Changing a nanobody against the ribonuclease P protein component

The target was the ribonuclease P protein component from Salibacterium.

Target sequence: MKKAYRIKKNHEFSRIFEKGRSSANRQFVIYVMDNSRNDYYRTGLTVSRKMGNAVTRNRIKRLLREVLRDIDSQIEVGRDYIIIARKPVADMDYAQIKKSLKHVMNVAGVLRKRDNHK

Starting nanobody, numbered sequentially rather than by an antibody scheme: QVQLQESGGGSVQAGGSLKLSCAASGRTSDIDAYGWFRQAPGQDREFVATIFLGDFTAYADSVKGRFTISRDNAKNTGYLQMNSLKPEDTAVYYCAASLLSTGRRYGSSLYWGQGTQVTVSS

The two are predicted to dock like this:
């Protein structure tokens, strides 16, 4: 079961900065941090304030949660992820968001390959 | 590689303001985040503020509302505006920068400045 990652304490911000790594495309920045002691992953979603008003930002967060639910089985466990949606995402639909989010996660090396289903 | 040079430290009376700068040089096109940390004598280094790509910012609770982090990507410089300074803010302030990475490596692209002293007298 995945858990929402919520940044609340100074050491979490320090850990992201000191121990994490980042990857980006035009639409997203993703920070990846080690969580290898656990058999689940955590995600935090942040939407750029430049994207628009609260209605727009909440719509995008909702779409991102839906995409993450859709691709859940492909996401590497033992990781914490912070996903920052950039301004171009405001004009995107579900299919465009899914394609771009998968792209940046692939660049970050955090998508599982197909396993023994073959 | 990236080099960081802090400036703007000094002495100020309680209630005063200072603005710290962190000028980056070298391979600066890959910088994705700037951070500020501080260390008082006899204490562990503590997080102060960070600014990531997409202008996402985060602050330690002890400085929220008083400090503002910003960046100017054209100048490859991060900033920390410190208002309403208190004696408890006295510390050496360190700038740090993180570079974008590809693949699965962790923590290998973090760079630190040498630090600048901030002294707040009552």
């Amino acid at each position: 079961m995945k858990k929402a990652y919520r940044i609340k304490k100074n050491h979490e911000f320090s850990r992201i900065f000191e121990k994490g790594r980042s990857s980006a495309n035009r639409q997203f920045v993703i920070y990846v941090m080690d969580n290898s002691r656990n058999d689940y992953y955590r995600t935090g979603l942040t939407v750029s304030r430049k994207m628009g008003n609260a209605v727009t930002r909440n719509r995008i967060k909702r779409l991102l949660r839906e995409v993450l639910r859709d691709i859940d089985s492909q996401i590497e466990v033992g990781r914490d992820y912070i996903i920052i949606a950039r301004k171009p995402v405001a004009d995107m639909d579900y299919a465009q968001i899914k394609k771009s989010l998968k792209h940046v996660m692939n660049v970050a090396g955090v998508l599982r390959k197909r396993d023994n289903h073959k | 590689q990236v080099q960081l040079q802090e400036s703007g430290g000094g002495s100020v009376q309680a209630g005063g303001s200072l603005k710290l700068s962190c000028a980056a040089s070298g391979r600066t096109s890959d910088i994705d985040a700037y951070g500020w940390f501080r260390q008082a004598p006899g204490q562990d280094r503590e997080f102060v503020a960070t600014i990531f790509l997409g202008d996402f910012t985060a602050y330690a609770d002890s400085v929220k509302g008083r400090f503002t982090i910003s960046r100017d990507n054209a100048k490859n410089t991060g900033y920390l505006q410190m208002n309403s300074l208190k004696p408890e803010d006295t510390a050496v302030y360190y700038c740090a920068a993180s570079l974008l990475s590809t693949g699965r490596r962790y923590g290998s692209s973090l760079y630190w400045g040498q630090g600048t002293q901030v002294t707040v007298s009552s």

All structures and binding effects described here were predicted by computation, and none was measured.

1. The S98K form of the binder was predicted to grip the target more tightly than the starting design. In CDR3, Ser98 had simply rested against target Phe17. Lysine kept that contact and hydrogen-bonded to the backbone of target Phe17 and Gly20, probably because its long chain could carry an amino group to carbonyls beyond serine's reach. Binder Arg45 also gained a salt bridge to target Glu18. This candidate became the current lead.

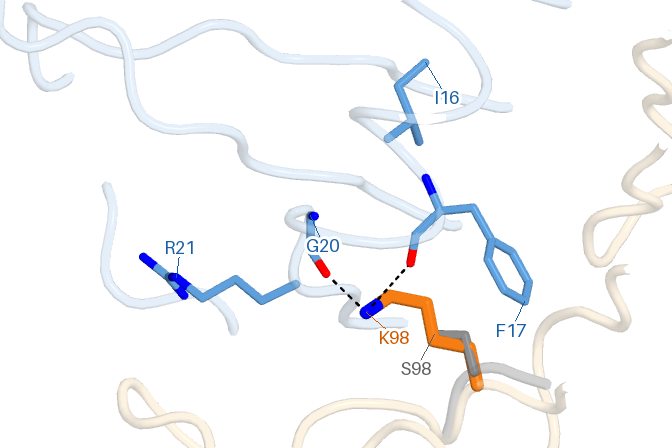
S98K beside target Ile16, Phe17, Gly20 and Arg21, with the old side chain gray, the new one orange and the target's residues blue. The close-ups each come from a single predicted structure, whose polar contacts are dashed; only those that persist from model to model count as bonds in the text.

2. So, the G54Q+D55Y variant versus the current lead: the variant was predicted to bind more weakly, and was dropped. In CDR2, Gln54 only grazed target Lys50, much as glycine had grazed target Ser48. Tyr55 lay against both residues but gave up aspartate's salt bridge to Lys50. Losing the negative charge may have mattered, although the changes were not tested separately.

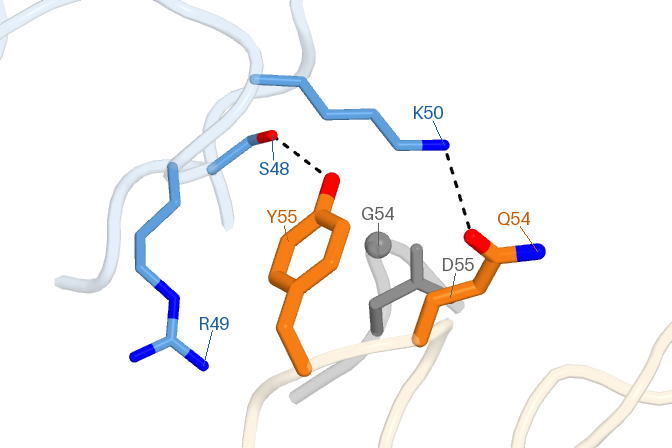
G54Q+D55Y beside target Ser48, Arg49 and Lys50.

3. The mutant D32S+G54E was classified as affinity-enhancing in the prediction, and both changes were kept. In CDR1, Ser32 retained the hydrogen bond to target Ser22 and bonded to target Tyr31 through its backbone. Where glycine had offered almost nothing, Glu54 hydrogen-bonded to target Ser48, touched Ile84 and formed a salt bridge with Arg86, while binder Asp55 lost its bridge to target Lys50. An acid plausibly suited this basic patch, but either change could have supplied the gain.

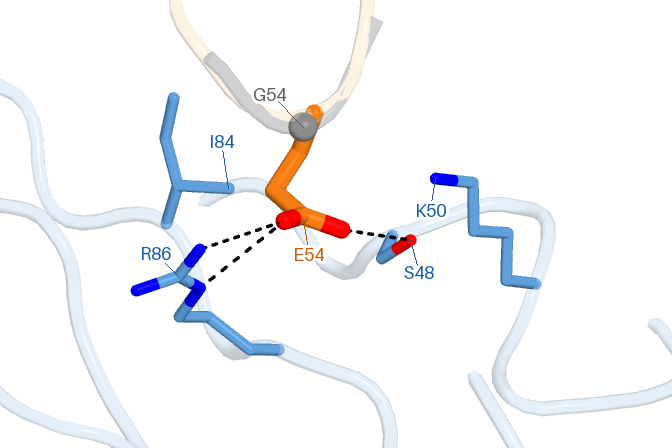
G54E with target Ser48, Lys50, Ile84 and Arg86.

4. The computed verdict on A58N+Y106P+S109T was improved binding, and all three changes entered the current lead. Asn58 touched target Phe13 as alanine had, Pro106 gave up tyrosine's contact with target Arg21, and Thr109 newly brushed target Gly20. These local contacts did not explain the gain. Elsewhere, binder Leu53 reached target Ile84 and binder Asp55 bonded to the backbone of target Arg49, while binder Glu54 lost its earlier packing, so a resettling of CDR2 may have contributed.

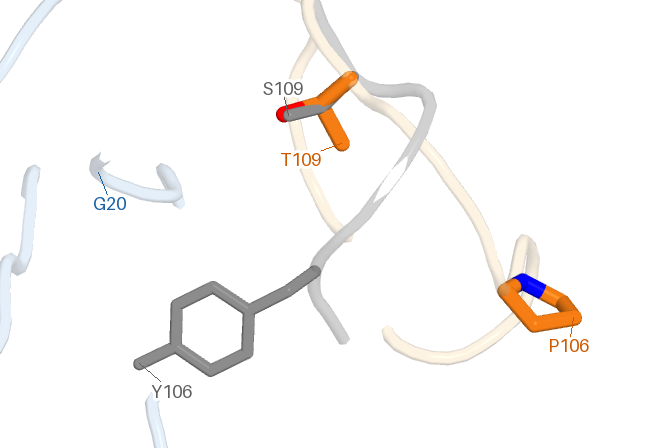
Y106P+S109T near target Gly20, with the old binder laid onto the new pose.

5. The Y34P+N58D+Y59F form was predicted to grip the target far less tightly than the current lead, and was set aside. Asp58 added hydrogen bonding to target Ser14, but Phe59 lost the backbone bond to target Asn10, and Pro34 lost a faint contact with target Phe17. The binder shifted, and its Ser32 let go of target Ser22 and Tyr31. Proline restricts the backbone and lacks an amide hydrogen, so it may have distorted CDR1.

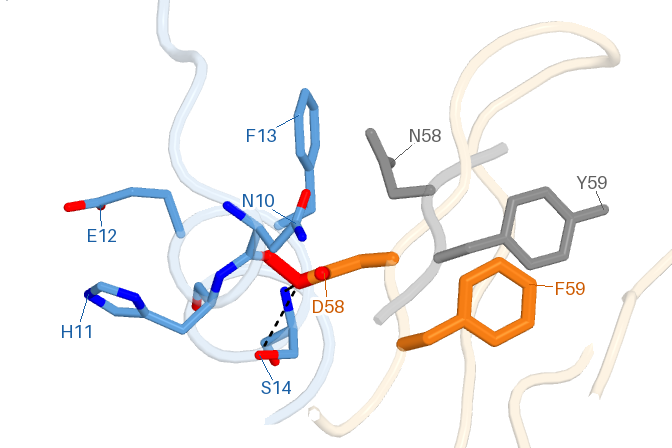
N58D+Y59F alongside the target stretch from Asn10 to Ser14.

6. Set against the current lead, the D55S+Y59W+L110F variant bound far more weakly in the prediction, and was discarded. Ser55 still touched target Arg49 but no longer bonded to its backbone. Trp59 kept the backbone bond to target Asn10, and Phe110 covered target Phe17 and Glu18 as leucine had. The missing acid or the added bulk could have been responsible, but the contacts changed little for so large a drop.

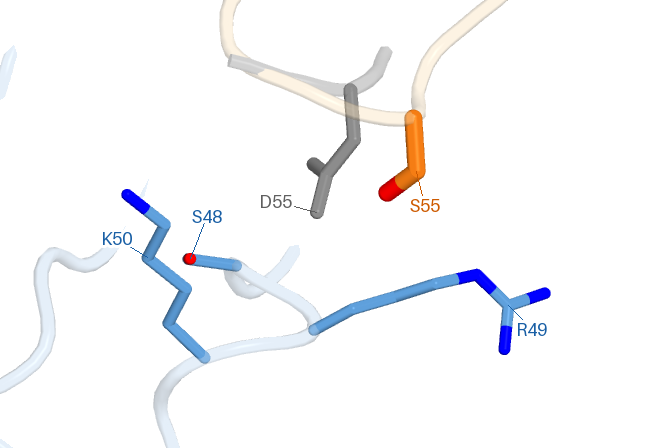
D55S beside target Ser48, Arg49 and Lys50.

7. For the mutant F56Q, the predicted classification was affinity-reducing, so phenylalanine stayed. Its ring had nestled against target Phe13, Thr46 and Ile82. Glutamine kept Thr46 and touched Ile84, but lost Phe13 and Ile82. A polar amide was probably a poor substitute on this largely hydrophobic surface, and a restored salt bridge from binder Glu54 to target Arg86 did not make up the difference.

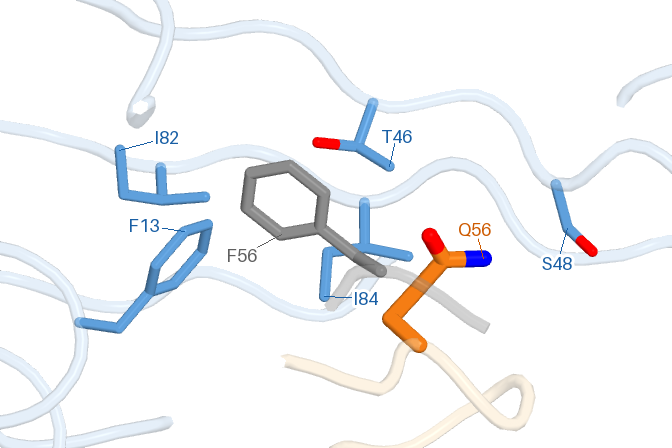
F56Q among target Phe13, Thr46, Ser48, Ile82 and Ile84.

8. The verdict on L110I was reduced predicted binding, and the current lead stood. Leu110 had spanned target Phe17 and Glu18, whereas isoleucine reached only Phe17. Binder Phe52 also lost contact with target Phe13. Leucine and isoleucine are equal in size but branch at different carbons, which suggested that shape mattered against this target helix.

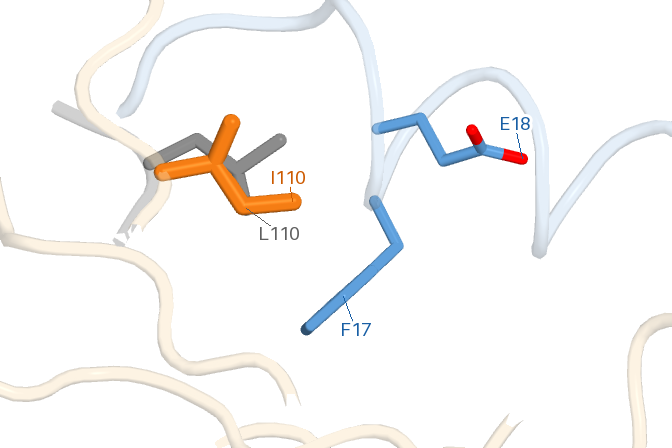
L110I next to target Phe17 and Glu18.

9. With F52Y+L100S, the binder was predicted to hold the target far less tightly, and neither change was kept. Tyr52 retained target Phe17 and Tyr31 but exchanged Phe13 and Ile82 for Ile84. Ser100 only skimmed target Ser22, Ser23 and Ala24, which leucine had covered. A hydroxyl in a hydrophobic cluster and thinner packing on the strand were both plausible costs, despite new hydrogen bonds elsewhere in CDR3.

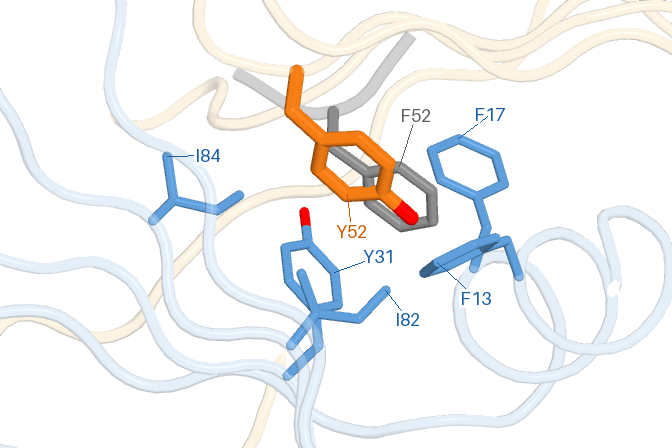
F52Y among target Phe13, Phe17, Tyr31, Ile82 and Ile84.

10. So, the L100F variant versus the current lead: the variant was computed to bind more weakly, and leucine remained. Phe100 touched target Ala24 and Val29 but left Ser22 and Ser23. Together with the serine variant, this suggested that the position needed a side chain that could lie along the target strand, which neither the small residue nor the large ring did well.

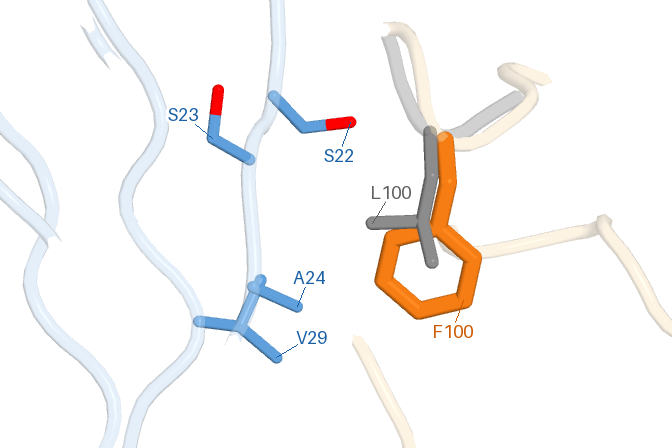
L100F with target Ser22, Ser23, Ala24 and Val29.

11. The mutant S32D+N58A+K98S, which restored three starting residues, was classified as strongly affinity-reducing in the prediction and was dropped. Ser98 lost lysine's bonds to the backbone of target Phe17 and Gly20, and Asp32 lost the bond to target Ser22. Ala58 kept target Phe13 and added Asn10. The result agreed with the earlier benefit of S98K alone, although the whole loss could not be assigned to that position.

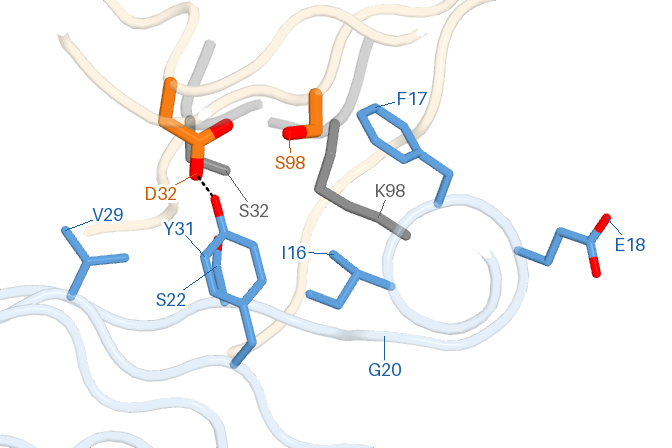
S32D+K98S with nearby target residues, including Phe17, Gly20, Ser22 and Tyr31.

12. The modelled verdict on S32D+E54G+N58A was greatly reduced binding, leaving the current lead in place. Asp32 still bonded to target Ser22 and Tyr31, and Ala58 still touched target Phe13. Gly54 gave up glutamate's contact with target Lys50, which paired with binder Asp55 instead. Binder Phe52 slipped off target Phe13 and Phe17, so the cost may have come indirectly, through poorer aromatic packing.

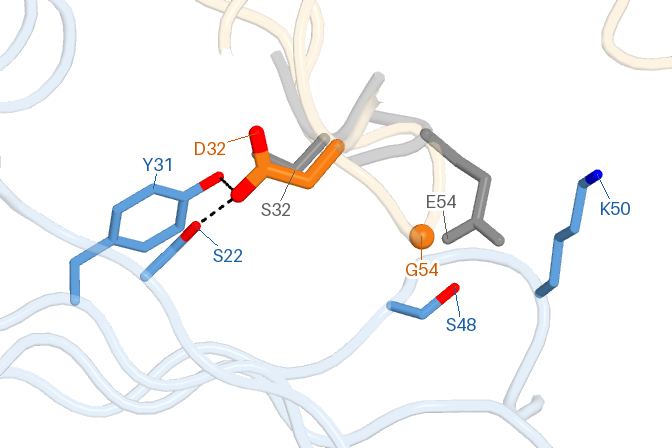
S32D+E54G with target Ser22, Tyr31, Ser48 and Lys50.

13. The Y34L+E54D+F56L form was expected to grip the target much less tightly, and was not carried forward. Leu34, like tyrosine, scarcely reached target Phe17, and the shorter Asp54 touched target Ser48 instead of Lys50. Leu56 kept target Thr46 but lost Phe13 and Ile82, just as glutamine had. This hinted that position 56 needed the reach of a ring as well as hydrophobicity, though the accompanying changes clouded the comparison.

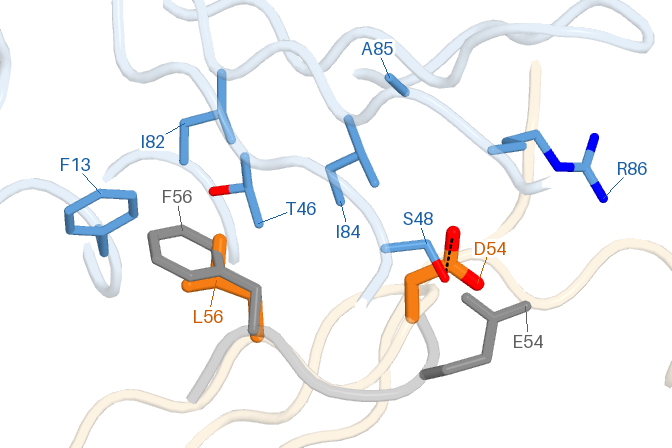
E54D+F56L with nearby target residues, including Phe13, Thr46, Ser48, Ile82 and Arg86.

14. Compared with the current lead, the G35A+D55L variant was predicted to bind far more weakly, and was rejected. Ala35 pressed on target Phe17, which glycine had hardly touched, while binder Thr50 lost its contact with that ring. Leu55 stayed beside target Arg49, but its side chain could not hydrogen-bond. Crowding around Phe17 and loss of the acid were both possible causes.

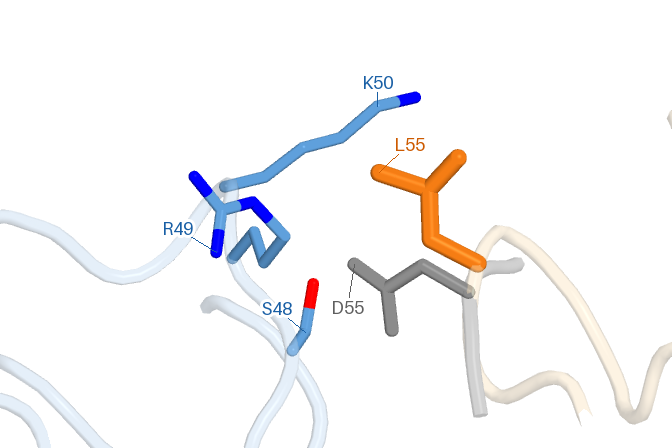
D55L beside target Ser48, Arg49 and Lys50.

15. For the mutant Y59N, the computed classification was affinity-enhancing, and it became the current lead. Asn59 made the same backbone hydrogen bond to target Asn10 as tyrosine had, and neighbouring binder Asn58 now also touched Asn10. The benefit was probably indirect, with the smaller side chain letting this segment settle against the target.

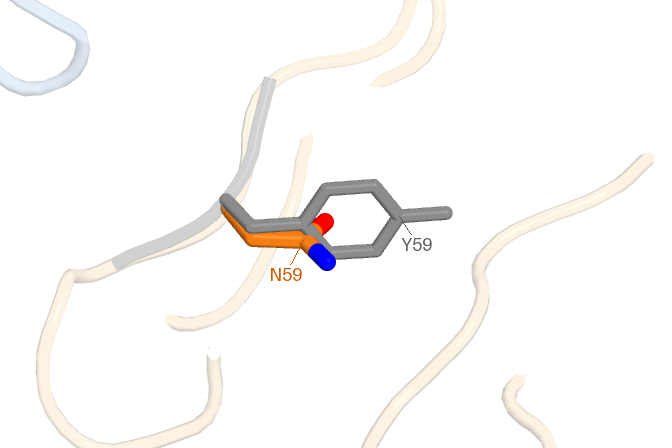
Y59N on the binder, with no target residue close enough to be drawn.

16. The verdict on T50S was sharply reduced predicted binding, so threonine was retained. Ser50 still touched target Phe17, but binder Phe47 lost target Asn10, and binder Phe52 lost target Phe13 and Ile82. Serine lacks only threonine's methyl group, which may have braced the surrounding aromatic side chains.

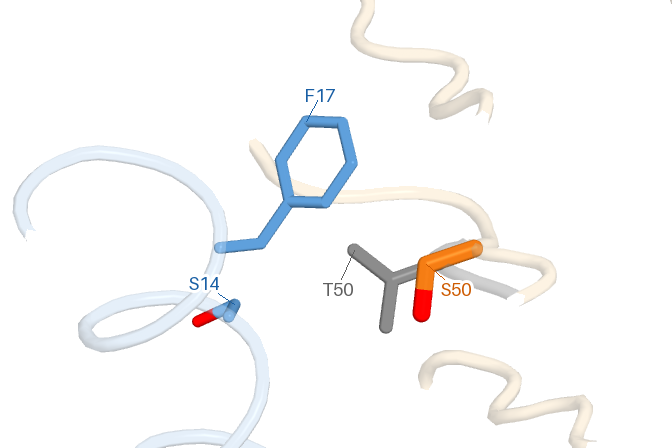
T50S near target Ser14 and Phe17.

The best design overall was candidate 15, which carried D32S+G54E+A58N+Y59N+S98K+Y106P+S109T and was predicted to bind far better than the starting nanobody, with a confidently modelled interface.

Final sequence: QVQLQESGGGSVQAGGSLKLSCAASGRTSDISAYGWFRQAPGQDREFVATIFLEDFTNNADSVKGRFTISRDNAKNTGYLQMNSLKPEDTAVYYCAAKLLSTGRRPGSTLYWGQGTQVTVSS

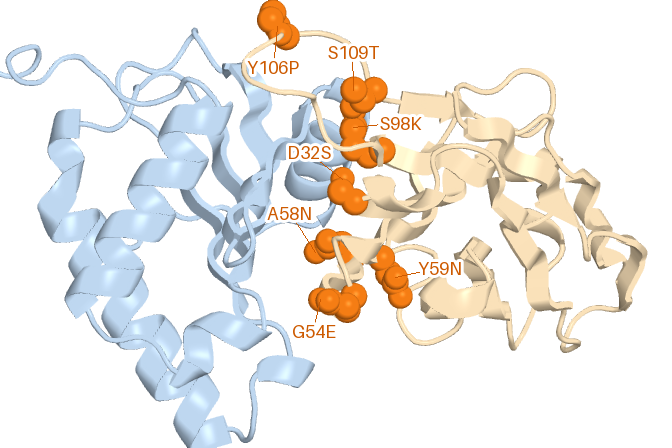
The whole final complex, with the target pale blue, the binder pale orange and the side chains that differ from the start as orange spheres.

Taken together, the predictions favored a binder that closely covered the target's hydrophobic surface of Phe13, Phe17, Tyr31, Ile82 and Ile84. On the binder, this meant phenylalanine rings at 52 and 56, with Leu53 alongside and Thr50 apparently in support. Leucine was preferred at 100, along target Ser22 to Ala24, and at 110, against target Phe17 and Glu18.

Around that core, the predictions favored a long hydrogen-bond donor, binder Lys98, reaching the backbone of target Phe17 and Gly20, and the small, polar Asn59 near target Asn10. Binder Ser32 beside target Ser22 and Tyr31, and the acids Glu54 and Asp55 facing target Ser48 to Lys50, were also favored, though only on the evidence of combined changes. The changes to avoid were removing the ring at 56, trimming Thr50, reshaping either Leu100 or Leu110 and, less certainly, replacing Asp55. New polar contacts did not rescue predicted binding in the candidates that gave up this close packing.